A nanobody against the murein DD-endopeptidase MepM

The target was the murein DD-endopeptidase MepM from Nitrososphaerota, or possibly one domain of it. The site spanned several strands, their neighbouring loops and a helical stretch, and offered both hydrophobic and charged side chains.

Target sequence: MSSKNSYSLPILKRLITRIDRTSSPAHVGKLKNAVDFLAPIGTPVLAAAEGVVTYVEDRYNIGGPDFSYQKFSNFIVLRHSNDEFSRYDHLNCQSSKVKVNQRVRCGEHIANVGMTGFTFVPHLHFQVFVFTGPNIWVDYVTLAISFVEDV

Starting nanobody: EVQLLESGGGEVQPGGSLRLSCAASGFTFSNYAMSWYRQAPGKQREWVSTILADGFKRYAESVKGRFTISRDNAKNTLYLQMSSLRAEDTAVYYCAKVTLSGYGYYGPTYSWGQGTLVTVKP

Folding the sequences together gives this model.
């Protein structure tokens, strides 16, 4: 199932070292359409579409290659048109430039790439998703992302 | 240290209305999604409604059109306005703080209130 909205890249193309769609062990099941953008720590993370900030977590400075680190991931969630959401994970500690309920424009600098949570290398974990059932925290699926430009 | 204190339950006739409240403390209320759940005797706890921090709302199909979730971030209070109540709405209603974790398969973490009883009687 593909996104109805078009999304721009959440990192400037020239700053991306590599794009991984299916090689990460985390990209299975609900997360199969997630995209990993490898980039150095500190790389600006951009809002992939205009929307409203619905969740911010940026307090943690802990990450590692073990699943127990997952609870320490910093992330932002935006709500977009068509009830689509985007999520930006592994953000650097205290790097959020936005607050809950803030409106953002496409391409607005919202945070920085980090290495928080469950991760092996600096990257941005990016996903677009919709809620499919009664519990919006567990009843979701990721969408195949329609990017504005071919990637 | 998270505390959630439900109130507003009671007895009501079929077709009646009640407004539930949940007073929250111990966290920055305006930053979190909040939910109502309910548990009828002999049944599993079931999801009723969720409101995100930005006001986006979802309802269980069984209550859609009859219940309205809302929040007052200045008062740290979550509400559930219930109308057109039916016998099957009889349950203990629970307020829940919903904390997202990572992006994995764990789902959210819940902090629960003690519940408030709603009884729909003829």
């Amino acid at each position: 199932m593909s996104s109805k909205n078009s999304y721009s890249l959440p990192i400037l193309k020239r700053l991306i070292t590599r794009i991984d769609r299916t090689s990460s062990p985390a990209h299975v099941g609900k997360l199969k359409n997630a995209v990993d953008f490898l980039a150095p720590i500190g790389t600006p993370v951009l809002a992939a579409a205009e929307g409203v900030v619905t969740y911010v977590e940026d307090r943690y400075n802990i990450g590692g290659p073990d699943f127990s680190y997952q609870k320490f991931s910093n992330f932002i969630v935006l709500r977009h048109s068509n009830d689509e959401f985007s999520r930006y994970d592994h953000l650097n500690c205290q790097s959020s430039k936005v607050k809950v309920n803030q409106r953002v424009r496409c391409g607005e600098h919202i945070a920085n790439v980090g290495m928080t949570g469950f991760t092996f290398v600096p990257h941005l974990h990016f996903q677009v998703f919709v809620f499919t059932g009664p519990n919006i925290w567990v009843d979701y699926v990721t969408l195949a992302i329609s990017f504005v430009e071919d990637v | 240290e998270v505390q959630l204190l439900e109130s507003g339950g009671g007895e009501v006739q079929p077709g009646g209305s009640l407004r539930l409240s949940c007073a929250a403390s111990g966290f920055t209320f305006s930053n979190y999604a909040m939910s109502w759940y309910r548990q009828a005797p002999g049944k599993q706890r079931e999801w009723v409604s969720t409101i995100l921090a930005d006001g986006f709302k979802r309802y269980a199909e069984s209550v859609k059109g009859r219940f309205t979730i809302s929040r007052d971030n200045a008062k740290n209070t979550l509400y559930l306005q219930m109308s057109s109540l039916r016998a099957e709405d009889t349950a203990v209603y629970y307020c829940a703080k919903v904390t997202l974790s990572g992006y994995g398969y764990y789902g959210p973490t819940y902090s629960w209130g003690q519940g408030t009883l709603v009884t729909v009687k003829p």

Numbering runs sequentially along each chain, not by an antibody scheme. Every structure and effect here was a computational prediction, unconfirmed by experiment.

At the start, the binder's CDR2 lay against target R79, F85 and I136, while its CDR3 stretched from target W137 to H90 and Q70. Each round made mutations in the best design so far, called the reference.

Round 1. Y106A and Y110R, both in CDR3, were predicted to be severely damaging. Binder Y106 had rested against target F67 and Q70, and Y110 had hydrogen-bonded to target N135. The variant could not be placed reliably, so there were no new contacts to inspect. Losing aromatic surface may have mattered at either position.

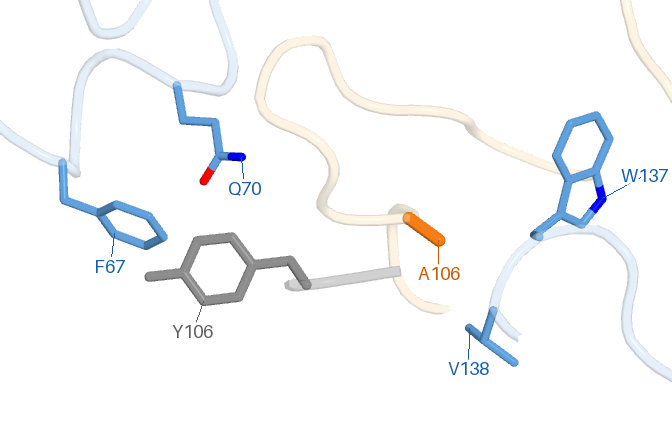
Y106A laid onto the earlier pose near target F67, Q70, W137 and V138, with the old side chain gray, the new one orange and target residues blue. In every panel, a dashed line is a polar contact in that particular model; only those that persist from model to model count as bonds in the text.

Round 2. D54F in CDR2 and Y110G in CDR3 were predicted to impair binding greatly. Binder D54 had formed a salt bridge with target R79 and touched V52 and T54. Phenylalanine cannot pair with that charge, and glycine has no side chain to reach target N135. Either loss could explain why no dependable pose emerged.

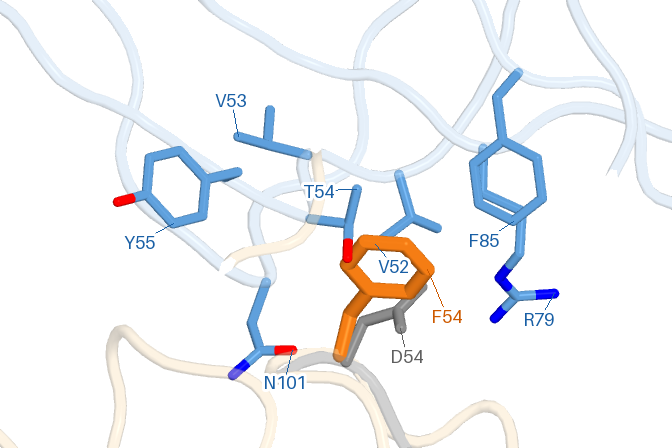
D54F laid onto the earlier pose, near target V52, T54 and R79.

Round 3. Y32E in CDR1 and P108W in CDR3 were predicted to diminish binding. Binder position 32 lost its faint contact with target Y55, and the new tryptophan met target V138 where proline had met W137. Binder Y103 also left target A26 and L31, suggesting that the added bulk shifted the loop. The starting design remained the reference.

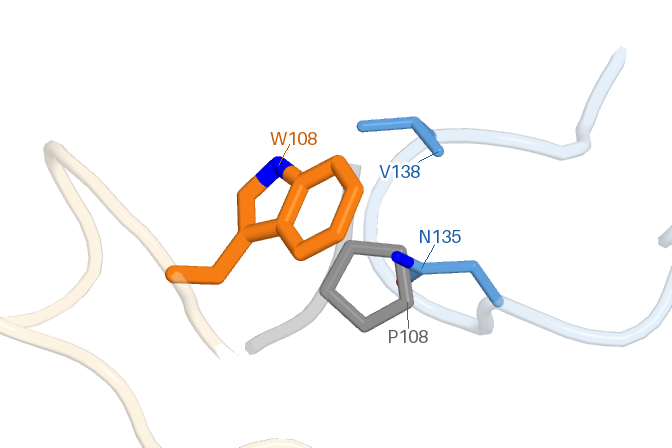
P108W beside target N135 and V138, with the old binder laid onto the new pose.

Round 4. Y103Q and Y106I, both in CDR3, were predicted to improve binding, and became part of the reference. Binder Y103 had contacted target A26, L31, D89 and H125 and hydrogen-bonded to H90. Glutamine instead settled against target Q70, S73, H90 and F118, with a backbone-to-backbone hydrogen bond to Q70 and a bond to the F118 backbone. Binder I106 kept target Q70 but gave up F67. A flexible amide plausibly suited this polar patch, although the mutations were not separated.

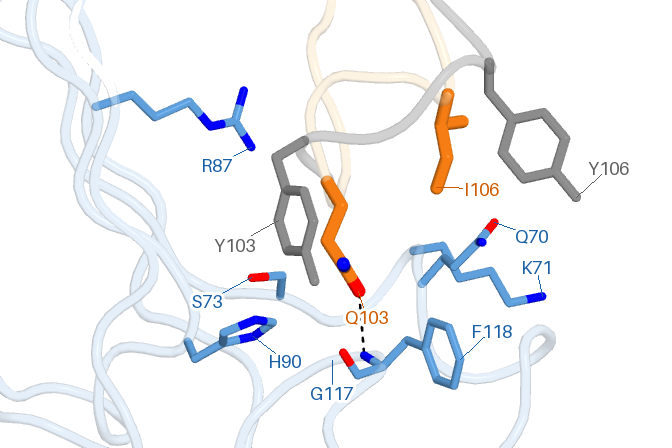
Y103Q and Y106I among target Q70, K71, S73, H90 and F118.

Round 5. The CDR3 mutations L100P and Y105H were predicted to be advantageous, and both were carried forward. Proline kept leucine's packing against target Y55, F75 and W137, though the backbone hydrogen bond to Y55 disappeared. Histidine retained tyrosine's hydrogen bond to target Q70 but not its packing against L31 and Q70. The contacts alone did not explain the gain; proline may have stiffened the loop in a useful shape.

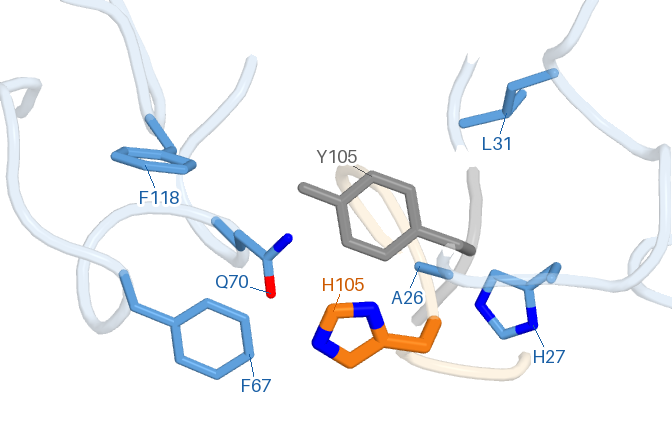
Y105H near target L31, F67, Q70 and F118.

Round 6. Y32M in CDR1 with D54Y in CDR2 was predicted to diminish binding sharply. Binder Y32 had leaned on target Y55, while D54 had paired with target R79 and made a backbone hydrogen bond to N101. The variant's placement was uncertain. As in round 2, a large neutral ring had replaced a small acid, a plausible cause of the loss.

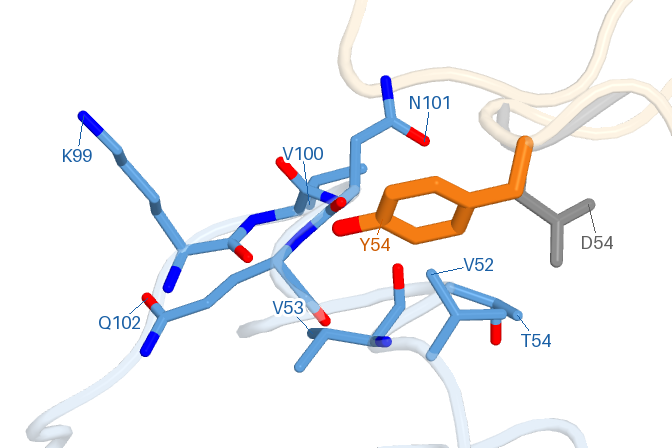
D54Y laid onto the earlier pose, near target V52, T54 and N101.

Round 7. L52V in CDR2 and S101F in CDR3 were predicted to be strongly damaging. The shorter valine kept target I136 but exchanged F85 for T54. Binder F101 made a backbone hydrogen bond to target R87, where serine had had no stable partner, yet its ring found no packing. Binder D54 gained target T54 and lost its bond to N101. Poorer hydrophobic fit at either mutated position may have been responsible.

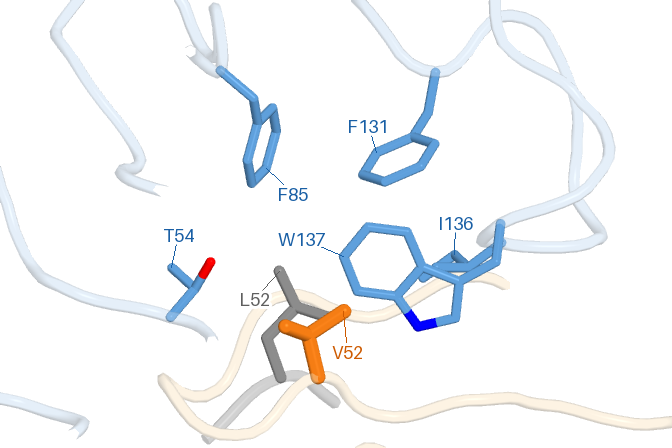
L52V among target T54, F85, I136 and W137.

Round 8. P100L and Q103Y, which restored starting residues in CDR3, were predicted to impair binding. Leucine regained its backbone hydrogen bond to target Y55. Tyrosine returned to target A26, D89 and H125, keeping H90 and the Q70 backbone bond but abandoning S73 and F118. New contacts elsewhere, with target F131 and L31, did not compensate. This agreed with rounds 4 and 5 without isolating either position.

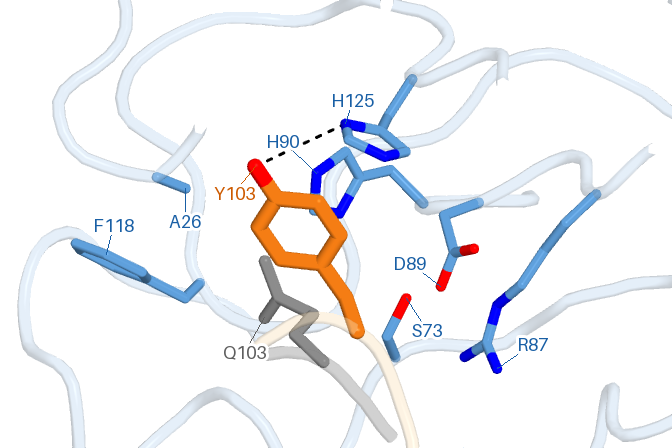
Q103Y among target A26, S73, D89, H90, F118 and H125.

Round 9. D54N in CDR2 and Y110K in CDR3 were predicted to impair binding severely. Asparagine preserves the size of aspartate but lacks the charge that had paired with target R79. Lysine replaced the tyrosine that had bonded to target N135. No trustworthy pose was obtained, so the importance of the charge remained an inference.

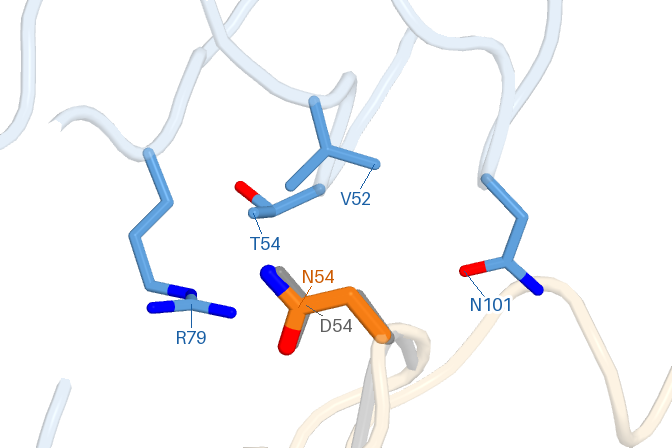
D54N laid onto the earlier pose, near target V52, T54, R79 and N101.

Round 10. Within CDR2, T50F and F56D were predicted to be highly damaging. Binder T50 had touched target I136, and F56 had covered target R79, D83 and F85. The variant had no well-defined position on the target. Aspartate removed a packing surface and may have been repelled by target D83, while the new ring may have crowded I136.

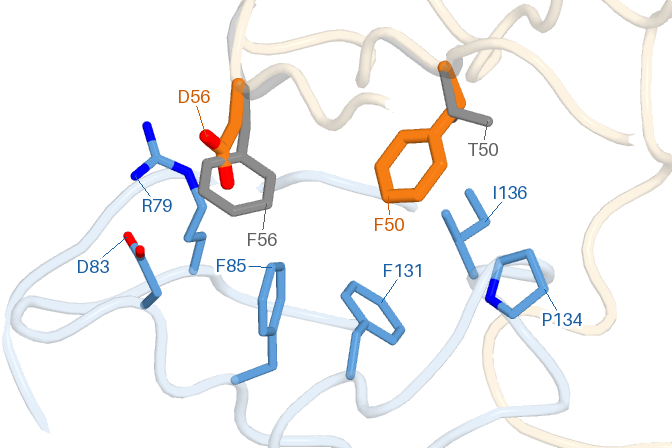
F56D and T50F laid onto the earlier pose, near target R79, D83, F85 and I136.

Round 11. D54E in CDR2 and G102D in CDR3 were predicted to diminish binding greatly. Glutamate kept the salt bridge to target R79 and contacted V52, T54 and N101. Binder D102 touched target Q70 and K71 in place of glycine's backbone hydrogen bond to R87. Binder Q103 lost its hold on target Q70, and binder A53 its bond to target N101. Keeping the salt bridge was therefore not enough, perhaps because the larger side chains displaced their neighbours.

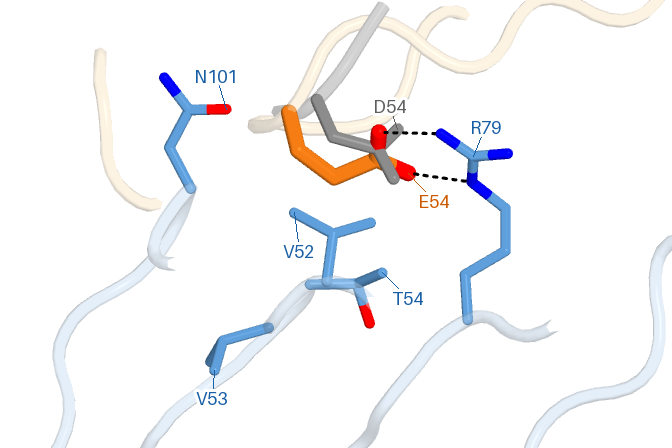
D54E beside target V52, T54, R79 and N101.

Round 12. The CDR1 mutations S30R and Y32N were predicted to be tolerated, with essentially no change, and were not kept. Arginine, like serine, only grazed target V100, and asparagine brushed target Y55 where tyrosine had packed. Elsewhere, hydrogen bonds to target N101, G133 and N135 gave way to one with the P134 backbone and packing against T54 and F131. These binder positions appeared peripheral.

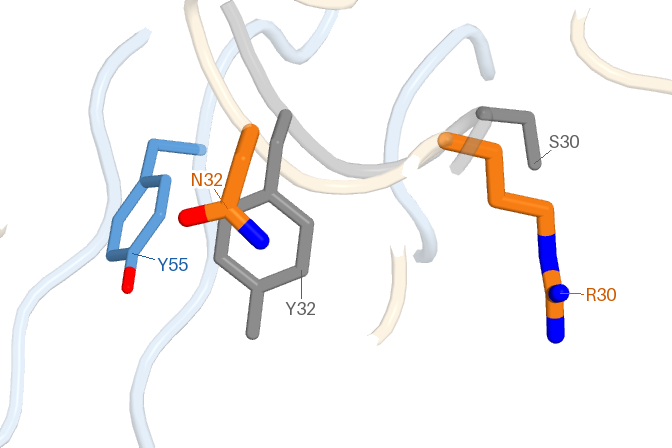
S30R and Y32N with target Y55.

Round 13. R58Q in CDR2 together with P100L in CDR3 was predicted to be very damaging. Binder R58 had hydrogen-bonded to the backbone of target G133, and P100 had sat against target Y55, F75 and W137. No reliable complex emerged. Since leucine at 100 had allowed a defined pose in earlier designs, suspicion fell on the loss of arginine's long reach, or on the combination.

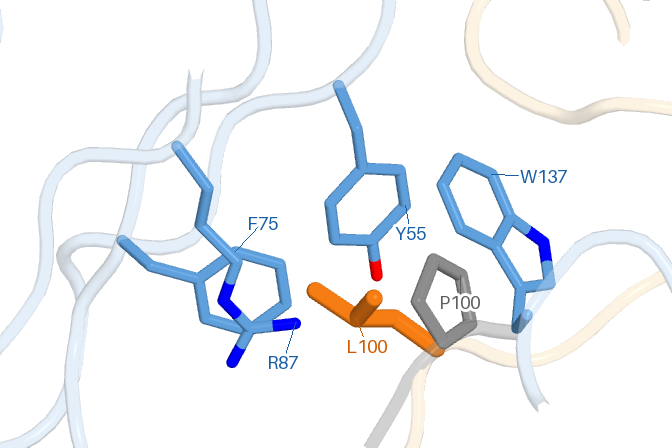
P100L laid onto the earlier pose, near target Y55, F75, R87 and W137.

Round 14. N31E in CDR1 and A53F in CDR2 were predicted to impair binding heavily. Binder N31 had contacted target V100, and A53 had made a backbone hydrogen bond to target N101. Such a close approach may have left no room for a ring, though the variant's pose was too uncertain to show this, and the new charge could also have contributed.

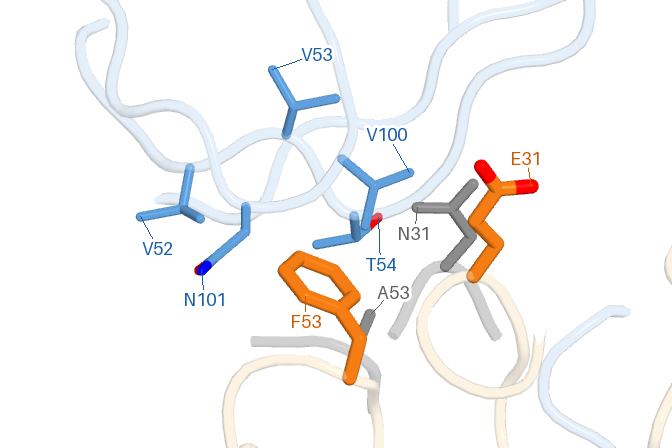
A53F and N31E near target V52, T54, V100 and N101.

Round 15. L52S and F56Y, both in CDR2, were predicted to diminish binding steeply. Binder L52 and F56 had shared target F85, with leucine also reaching I136 and phenylalanine R79 and D83. The variant could not be positioned with any certainty. Both mutations introduced hydroxyl groups, which are costly to bury without partners, and serine also removed hydrophobic bulk, so this patch probably favoured nonpolar side chains.

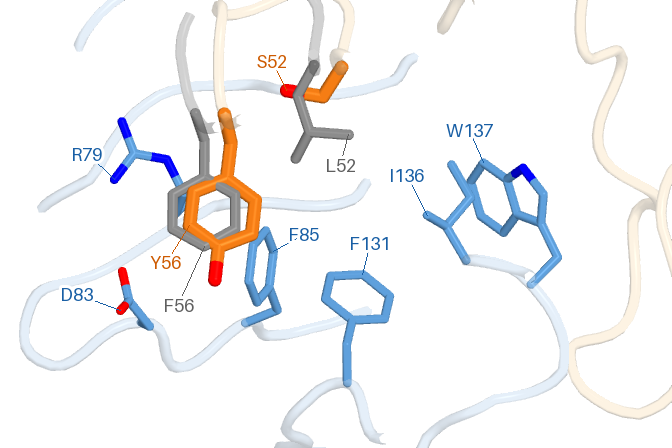
F56Y and L52S near target R79, D83, F85 and I136.

Round 16. A53G in CDR2 and P108A in CDR3 were predicted to boost binding, and the variant became the reference. Glycine gave up the backbone hydrogen bond to target N101 and only skimmed that region. Binder A108 kept target W137 while releasing N135 and V138. Binder D54 traded its bond to target N101 for contact with T54, and binder V98 gained target I136. Smaller residues may have let their neighbours settle closer, though neither mutation could be credited alone.

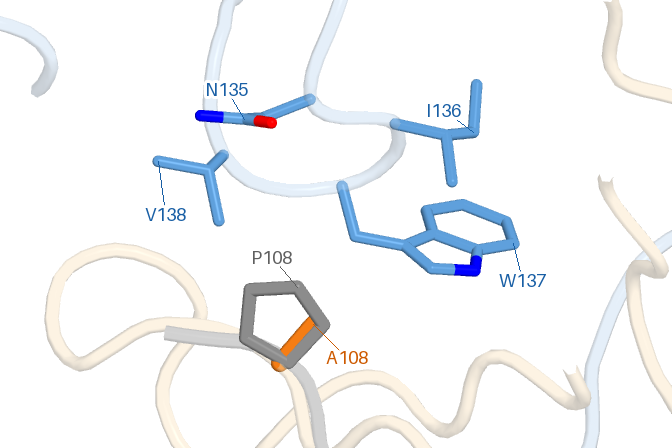
P108A beside target N135, I136, W137 and V138.

Round 17. The CDR2 mutations L52F and D54G were predicted to be severely damaging, and were not kept. Binder L52 had fitted against target F85 and I136, while D54 had touched target V52, hydrogen-bonded to T54 and paired with R79. No credible pose remained. Glycine could not supply those side-chain interactions, and phenylalanine may have overfilled leucine's space.

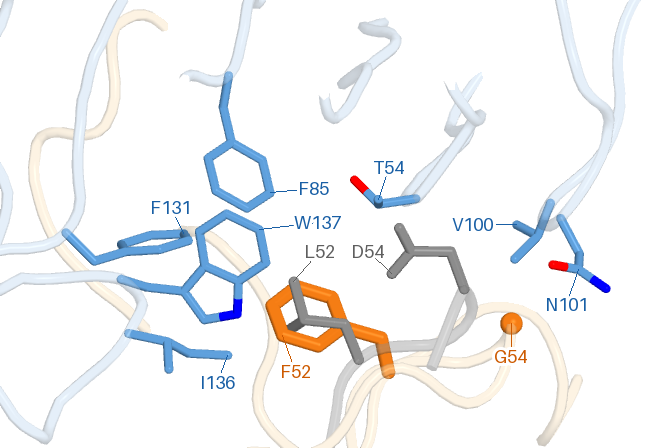
L52F and D54G near target T54, F85, N101 and I136.

The best design overall came from round 16. It carried A53G, L100P, Y103Q, Y105H, Y106I and P108A, which together were predicted to improve binding greatly over the start, with a confidently modelled interface.

Final nanobody: EVQLLESGGGEVQPGGSLRLSCAASGFTFSNYAMSWYRQAPGKQREWVSTILGDGFKRYAESVKGRFTISRDNAKNTLYLQMSSLRAEDTAVYYCAKVTPSGQGHIGATYSWGQGTLVTVKP

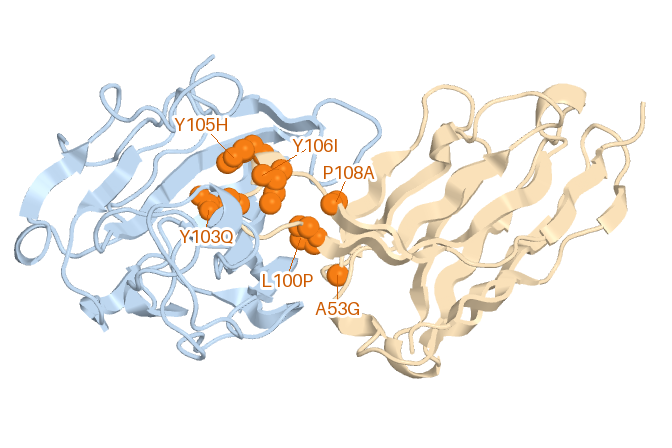
The whole final complex, with the target pale blue, the binder pale orange and the side chains that differ from the start as orange spheres.

What, then, did this target want? Because mutations came in pairs, preferences at single positions remained inferences. In the binder's CDR2, the predictions favoured aspartate at 54 facing target R79 and T54, nonpolar leucine at 52 and phenylalanine at 56 around target F85, and arginine at 58 reaching target F131 and the G133 backbone.

In CDR3, they favoured compact nonpolar residues, V98, P100 and A108, around target W137, with the proline also meeting Y55 and F75. Binder S101 and G102 offered their backbones to target R87, and glutamine at 103 bonded to the backbones of target Q70 and F118. Binder H105 and I106 completed the packing around target Q70.

The predictions disfavoured every design that replaced binder D54, even with asparagine or glutamate, or that altered L52 or F56. They also went against designs with added bulk at binder positions 50, 53, 101, 102 or 108, and those replacing Y110, although its own role was unresolved. Overall, they favoured preserving the acidic and hydrophobic anchors of CDR2, keeping residues small at 53 and 108, and letting CDR3 hydrogen-bond to the target's backbone.